Researcher: Which surface of this viral N-acetyltransferase does the nanobody cover? Both chains are numbered sequentially, with no antibody scheme.

Target: MFSVKYFPNVDIDLLAEMASRLYDSYEYPRLEFSKREYLERVLLEGTTGSMFMCFEGDTPVGGITVSESMYDMHFNGTGQHVLNFVVLPHKHSAKIVRLLLNEHRTTLIRGGKDTWYSTTHRRDFYTLTTKYWRINV

Starting nanobody: QVQLQESGGGLVQAGGSLRLSCAASGTTFPILAMGWYRQAPGKEREFVATIFVGSITDYADSVKGRFTISRDNAKNTVYLQMNSLKPEDTAVYYCAVLLARRSGGDYWGQGTQVTVSS

The predicted pose of the binder on its target:
């Protein structure tokens, strides 16, 4: 059974644990970074903003970090970027990602203040795609 | 400005042990990582070990199994327990810390000499 917990300020210890486990579990970060380099990047980016963590029972299985609300030239009002996905290998990893993103969106709807959010995913070695969504409009 | 106070270096015979300490003070920023680097004469500074928040550690392959890094969060102090020392471990050992701030760079101590005689 999955549950998502919202952390208005990033739990940096939990983020470090998840980032370390992610590094050990996937080939990609080991091709680009040493463990030290990877952890430094993830932790420095996660020192502001918020976090959502998905649990299977009491076990954390995946999370996202989210930026502070900010302006973007393309929108009237503020919004948030989903910054990092720290989702471990799991037979339900797609569901875990969906639950995390749905909880972030729901939190924005409840807040009623931000007018957009974004997600970024790697399409291939050379390209990343960022999608923006309108909300509370 | 963060200040780093290193101690514990010295001369030791091969096979022996030393424990290095480094205390950080003078900052209100959270310390994301504390670690050790070393530099032997004529060589580049190299990574030895780091400990992150959450007690996550990483070691250079050359010291894995022989060195243990640990951290006392209440004292903002990192320790490096060095066992089974070899002459190749002879170097100046530098403490480094990573602060949670937008510049993101490491802060360095002045170094402490470790000499391992055969």
């Amino acid at each position: 059974m999955f549950s998502v917990k919202y952390f208005p300020n990033v739990d940096i210890d939990l983020l470090a644990e998840m980032a370390s486990r992610l590094y050990d579990s996937y080939e990609y970060p080991r091709l680009e970074f040493s463990k030290r380099e990877y952890l430094e990047r993830v932790l420095l980016e996660g020192t502001t903003g918020s976090m959502f963590m998905c649990f299977e029972g009491d076990t954390p299985v995946g999370g996202i970090t989210v930026s502070e609300s900010m302006y973007d030239m393309h929108f009237n009002g503020t919004g948030q970027h989903v910054l990092n996905f720290v989702v471990l290998p799991h037979k339900h990893s797609a569901k875990i990602v969906r639950l995390l993103l749905n909880e972030h969106r729901t939190t924005l709807i409840r807040g009623g203040k931000d007018t957009w959010y974004s997600t970024t995913h790697r399409r291939d070695f050379y390209t990343l795609t960022t999608k923006y969504w309108r909300i509370n409009v | 400005q963060v200040q780093l106070q290193e101690s514990g270096g010295g001369l030791v015979q091969a096979g022996g042990s030393l424990r290095l300490s480094c205390a950080a003070s003078g900052t209100t920023f959270p310390i994301l990582a504390m670690g050790w680097y070393r530099q032997a004469p004529g060589k580049e500074r190299e990574f030895v070990a780091t400990i992150f928040v959450g007690s996550i550690t990483d070691y250079a392959d050359s010291v894995k199994g022989r060195f243990t890094i640990s951290r006392d969060n209440a004292k903002n102090t990192v320790y490096l327990q060095m066992n089974s020392l070899k002459p190749e471990d002879t170097a100046v050992y530098y403490c480094a810390v990573l602060l949670a701030r937008r510049s993101g760079g490491d802060y360095w101590g002045q170094g402490t000499q470790v000499t391992v005689s055969s």

Modeller: A helical face, where the target's hydrophobic I12, A16, L39, L43 and L44 lie among charged D13, E17, R36 and E40. The binder meets it with all three CDR loops, plus framework Y37 and F47 against target R36. Every structure and outcome here is computed, with nothing measured in a lab.

Researcher: The binder's CDR3 rests L98 on target E40 and L44, and A100 on T47. Should I expect L98→R with A100→D to boost binding?

Modeller: No, expect a steep decline, with no reliable pose predicted. Charging two nonpolar contacts may be costly.

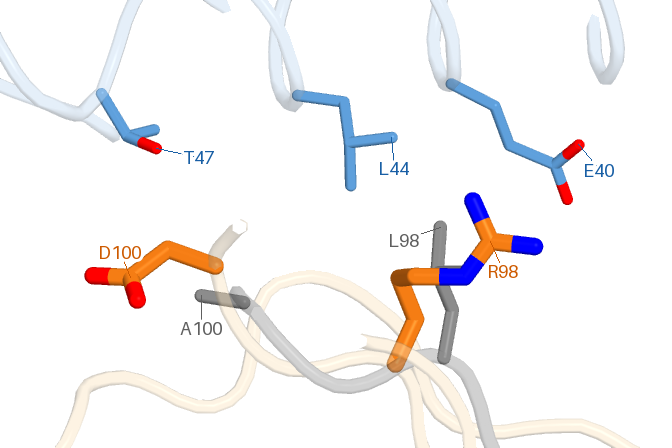
L98→R and A100→D near target E40, L44 and T47, with old side chains gray, new ones orange and target residues blue. Throughout, dashed lines are the polar contacts of just the one model drawn; the text follows the consensus of the predictions, so the two can differ.

Researcher: Binder L32, in CDR1, touches target L43 and L44; I56, in CDR2, touches A16, E17 and S20; R101 grazes L44. Do L32→H, I56→F, L98→K and R101→F together weaken or strengthen the grip?

Modeller: They weaken it greatly in the prediction, leaving placement uncertain. No single mutation can be blamed.

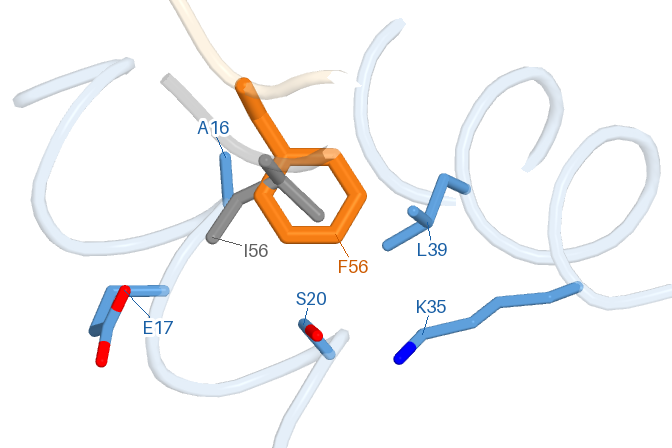
I56→F near target A16, E17 and S20.

Researcher: Binder T50, in CDR2, lies against target R36. With T50→Y and I56→L, would binding get stronger?

Modeller: No, it is predicted to weaken sharply, with no dependable pose. Tyrosine may crowd R36, or leucine may fit poorly.

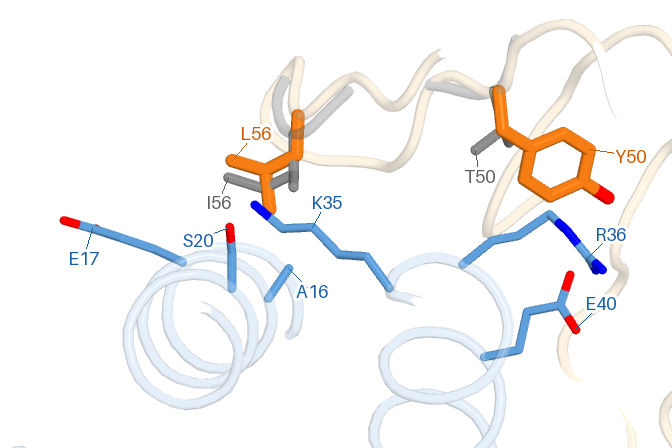
I56→L and T50→Y near target A16, S20 and R36.

Researcher: Binder G54 hydrogen-bonds through its backbone to target D13, and G104 skims L44. What do G54→K and G104→W do to the complex?

Modeller: Nothing notable to its predicted strength. K54 forms a salt bridge with target E17 and W104 hydrogen-bonds to E40, but the backbone bond and Y37's packing on R36 disappear. Gains and losses may cancel, so the starting design remains the incumbent.

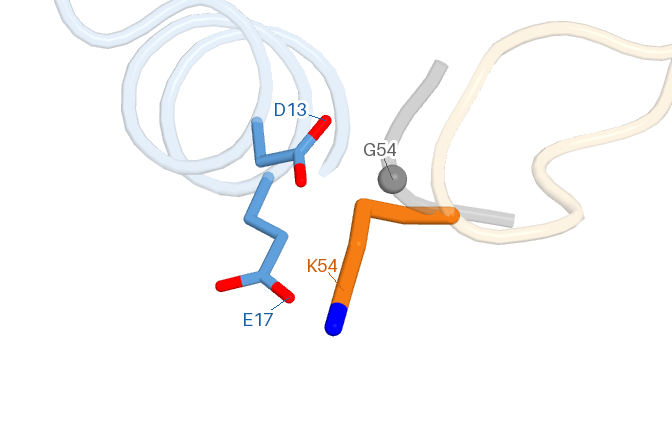
G54→K near target D13 and E17.

Researcher: CDR2's F52 spans target R36, L39, E40 and L43, while binder D106 sits near the like-charged E40. What is the expected affinity change for F52→L, I56→A, R101→L and D106→E?

Modeller: A large decrease, with no trustworthy pose. Shrinking two hydrophobic contacts could leave gaps.

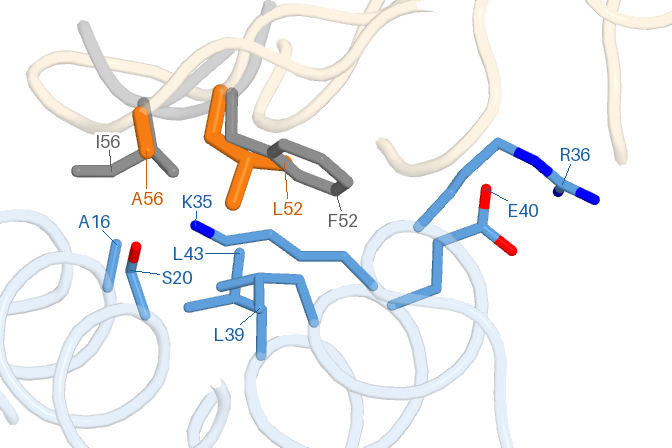
F52→L and I56→A, overlaid on the earlier pose, near target A16, L39 and L43.

Researcher: Should I expect I56→V alone, against target A16, E17 and S20, to boost binding?

Modeller: Yes, a boost is likely, and this variant becomes the incumbent. Valine keeps A16 and S20 while releasing E17. Being one carbon smaller but still branched, it may sit more comfortably against the helix.

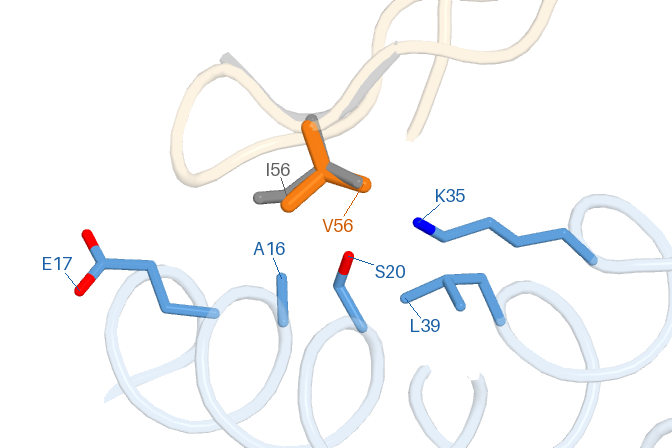
I56→V near target A16, E17 and S20.

Researcher: Does F52→V, replacing the ring across target R36, L39, E40 and L43, weaken or strengthen the grip?

Modeller: It weakens the modelled grip severely. Valine reaches only L39, and despite new contacts elsewhere, binder G54 and V56 lose their hold. The ring probably seats the whole loop.

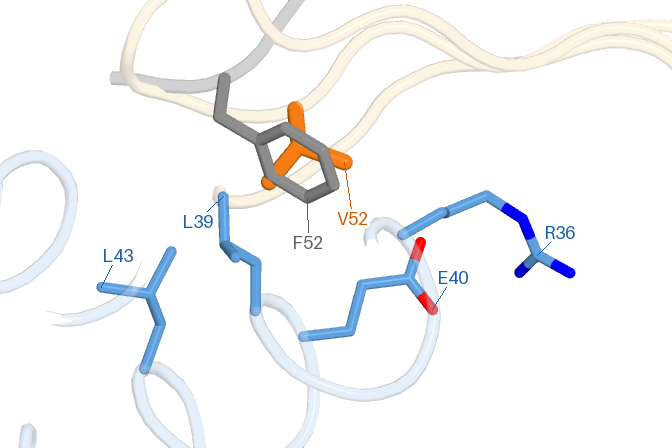
F52→V near target R36, L39, E40 and L43.

Researcher: Binder T50 now only grazes target R36, L99 and R101 graze L44, and G104 has no steady partner. Would T50→S, L99→M, R101→L and G104→T strengthen binding?

Modeller: No, predicted binding falls a long way. Contacts hardly change, so they don't explain it.

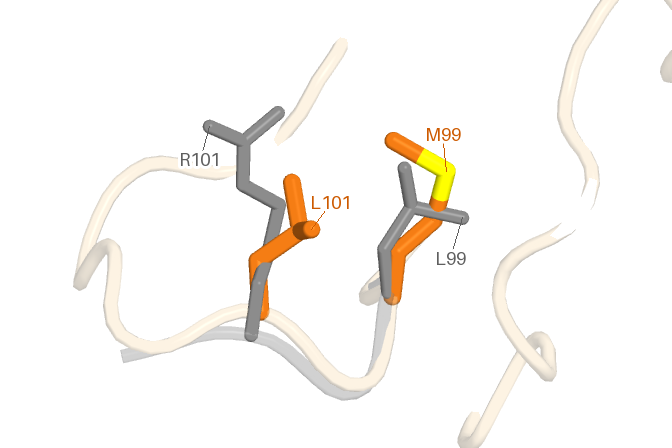
L99→M and R101→L, with no target residue close enough to draw.

Researcher: Binder L32 now also reaches target T47, and CDR2's V53 touches I12 and L43. What do L32→E, V53→Y, G54→A and V56→I do?

Modeller: They greatly weaken the predicted complex, which has no settled pose. Charge beside the target's leucines and bulk at binder position 53 are both suspects.

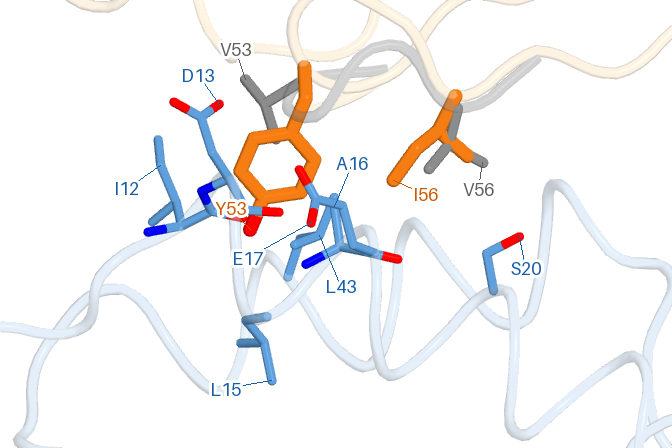
V53→Y and V56→I, overlaid on the earlier pose, near target I12, A16 and L43.

Researcher: What is the expected affinity change for V53→T alone, at that I12 and L43 contact?

Modeller: A decrease. Threonine keeps target I12 and gains a hydrogen bond to D13, but loses L43. The polar bond apparently doesn't repay the hydrophobic contact.

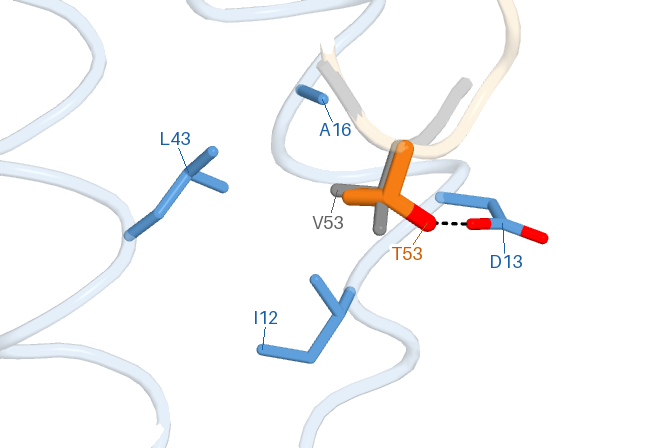
V53→T near target I12, D13 and L43.

Researcher: Binder L32 and F52 both touch target L43. Should I expect L32→S with F52→E to boost binding?

Modeller: No, expect a major decline and no credible pose. Both become polar against a greasy patch, and glutamate might repel target E40.

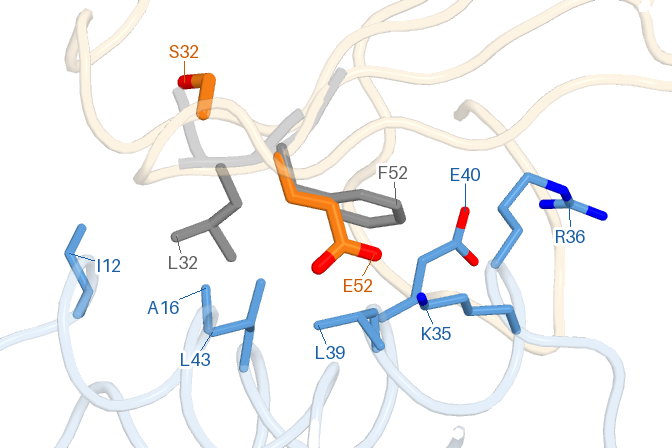
F52→E and L32→S, overlaid on the earlier pose, near target L39, E40 and L43.

Researcher: With V53 on target I12 and L43, and R101 skimming L44, do V53→P and R101→E weaken or strengthen the grip?

Modeller: They strengthen the predicted grip, and both are carried forward. Proline keeps I12 and L43 and adds D13 and A16, while E101 still only skims L44. The compact ring may fit well and stiffen CDR2, though its effect isn't isolated.

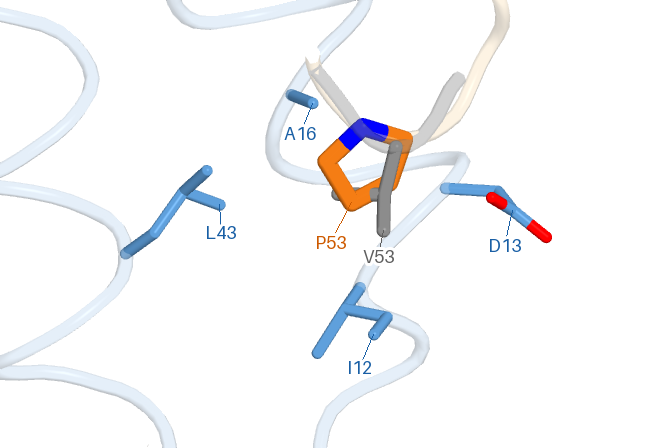
V53→P near target I12, D13, A16 and L43.

Researcher: If the binder carried L32→G, at its contact with target L43, L44 and T47, would binding get stronger?

Modeller: No, it is predicted to get much weaker. Glycine holds none of them, and binder Y37 loses its hydrogen bond to target R36. The leucine seems to steady the wider interface.

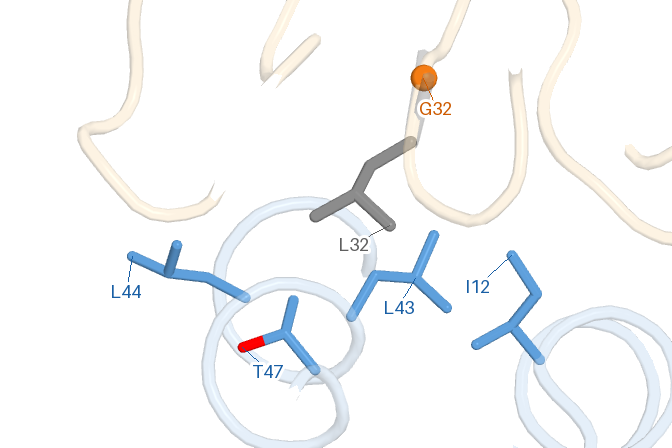
L32→G near target L43, L44 and T47.

Researcher: Binder V56 now touches target A16, E17 and S20. What does V56→H do?

Modeller: It weakens the modelled complex substantially. Histidine touches the same residues, and binder R102 even gains a salt bridge with target E68. The contacts offer no explanation, though a larger, polar ring may fit badly.

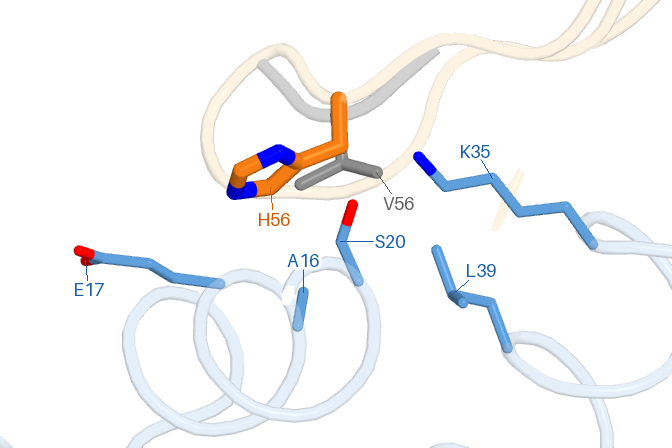
V56→H near target A16, E17 and S20.

Researcher: Binder P30, S55 and D106 have no steady partners, and G54 bonds to target D13. What is the expected affinity change for P30→K, G54→A, S55→D and D106→L?

Modeller: An increase, so all four join the incumbent. K30 reaches target I12, A54 keeps the backbone bond and adds packing on D13, D55 stays free, and L106 brushes E40. Binder D58 gains packing on R36, while V56 retains only S20. Extra packing or removing an acid near E40 could help, but the credit can't be divided.

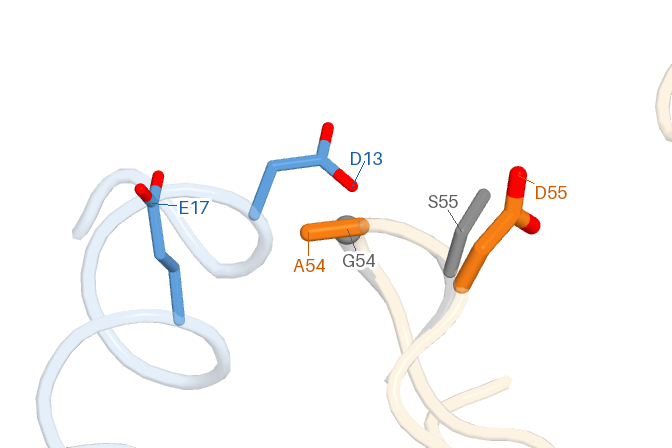
G54→A and S55→D near target D13 and E17.

Researcher: CDR2's D58 touches target K35 and hydrogen-bonds to R36's backbone, and L98 rests on E40. Should I expect P53→T, V56→T, D58→L and L98→E to boost binding?

Modeller: No, expect a steep decline, with no convincing pose. Leucine can't make that side-chain bond, glutamate may repel E40, and threonine at 53 already fared poorly alone.

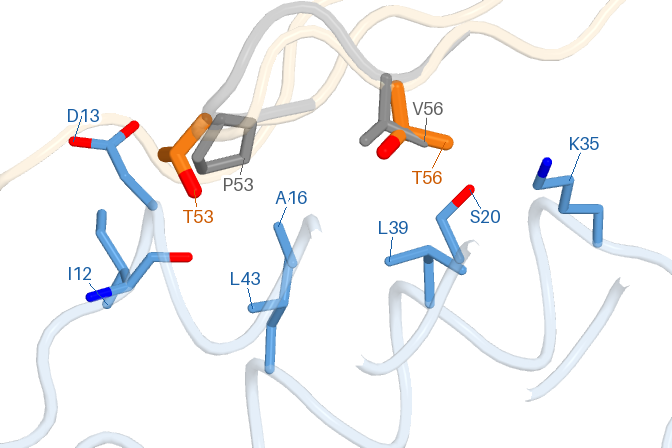
P53→T and V56→T, overlaid on the earlier pose, near target I12, S20 and L43.

Researcher: Binder I31 has no steady contact, while L32 now includes target I12 among its partners. Do I31→V, L32→Y, F52→K and V56→K weaken or strengthen the grip?

Modeller: They weaken it drastically in the prediction, and placement is unresolved. Lysines replacing hydrophobic residues near target K35 and R36 are a plausible cause.

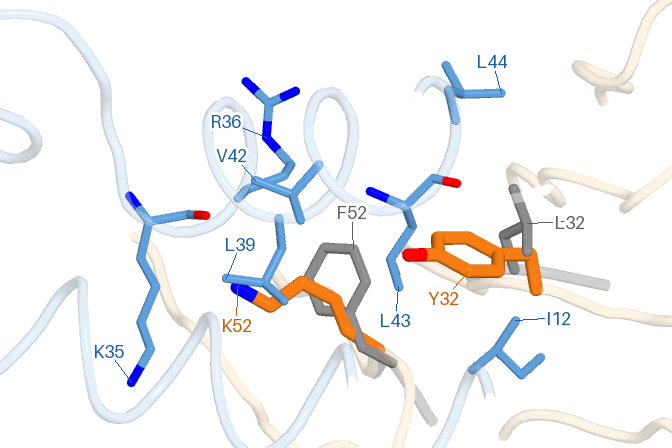
F52→K and L32→Y, overlaid on the earlier pose, near target R36, L39 and L43.

Researcher: If the binder carried T50→D, where threonine touches target R36, would binding get stronger?

Modeller: No, a large drop is predicted. Aspartate still touches R36 but makes no salt bridge and sits close to target E40, suggesting repulsion. Binder D58 also loses its packing on R36.

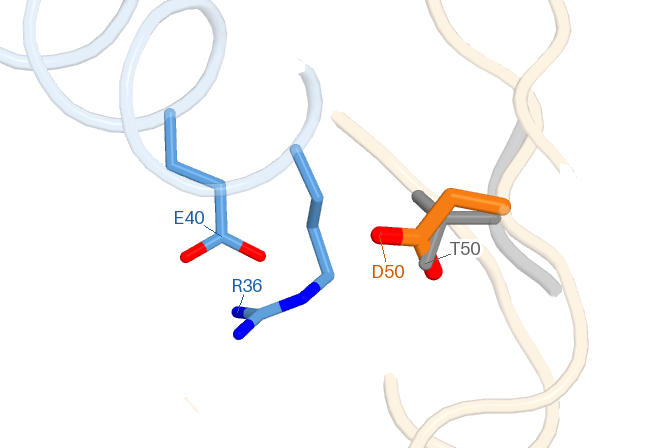
T50→D near target R36 and E40.

Researcher: Which design is best overall?

Modeller: The one carrying P30→K, V53→P, G54→A, S55→D, I56→V, R101→E and D106→L. Its modelled interface is confident, and its predicted binding far better than the start's.

Final nanobody: QVQLQESGGGLVQAGGSLRLSCAASGTTFKILAMGWYRQAPGKEREFVATIFPADVTDYADSVKGRFTISRDNAKNTVYLQMNSLKPEDTAVYYCAVLLAERSGGLYWGQGTQVTVSS

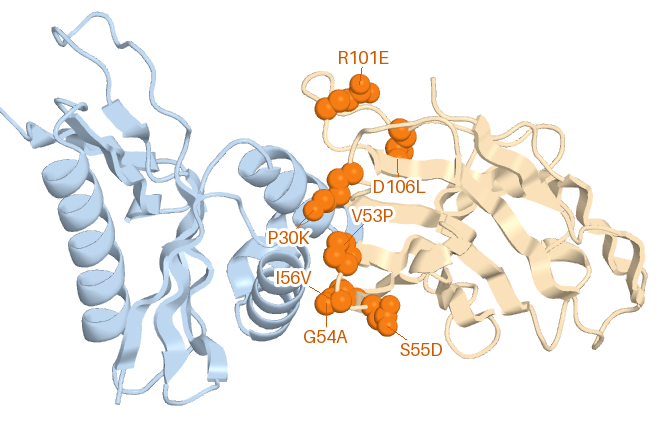
The final complex, target pale blue and binder pale orange, with side chains changed from the start as orange spheres.

Researcher: What does this target want from a binder?

Modeller: The predictions favor a hydrophobic core: binder L32 on target I12, L43, L44 and T47, and aromatic F52 across R36, L39, E40 and L43. Beside them, they favor compact nonpolar residues, P53 and V56, and A54 with its backbone bond to target D13. Binder Y37, F47, T50 and D58 surround target R36, while L98 and A100 cover E40 and T47, though of these only T50 is varied alone.

They disfavor drastically shrinking binder positions 32 or 52, polar threonine at 53, bulky histidine at 56, and an acid at 50 near target E40. Added hydrogen bonds and salt bridges bring no predicted gain here when existing packing is lost or reshaped.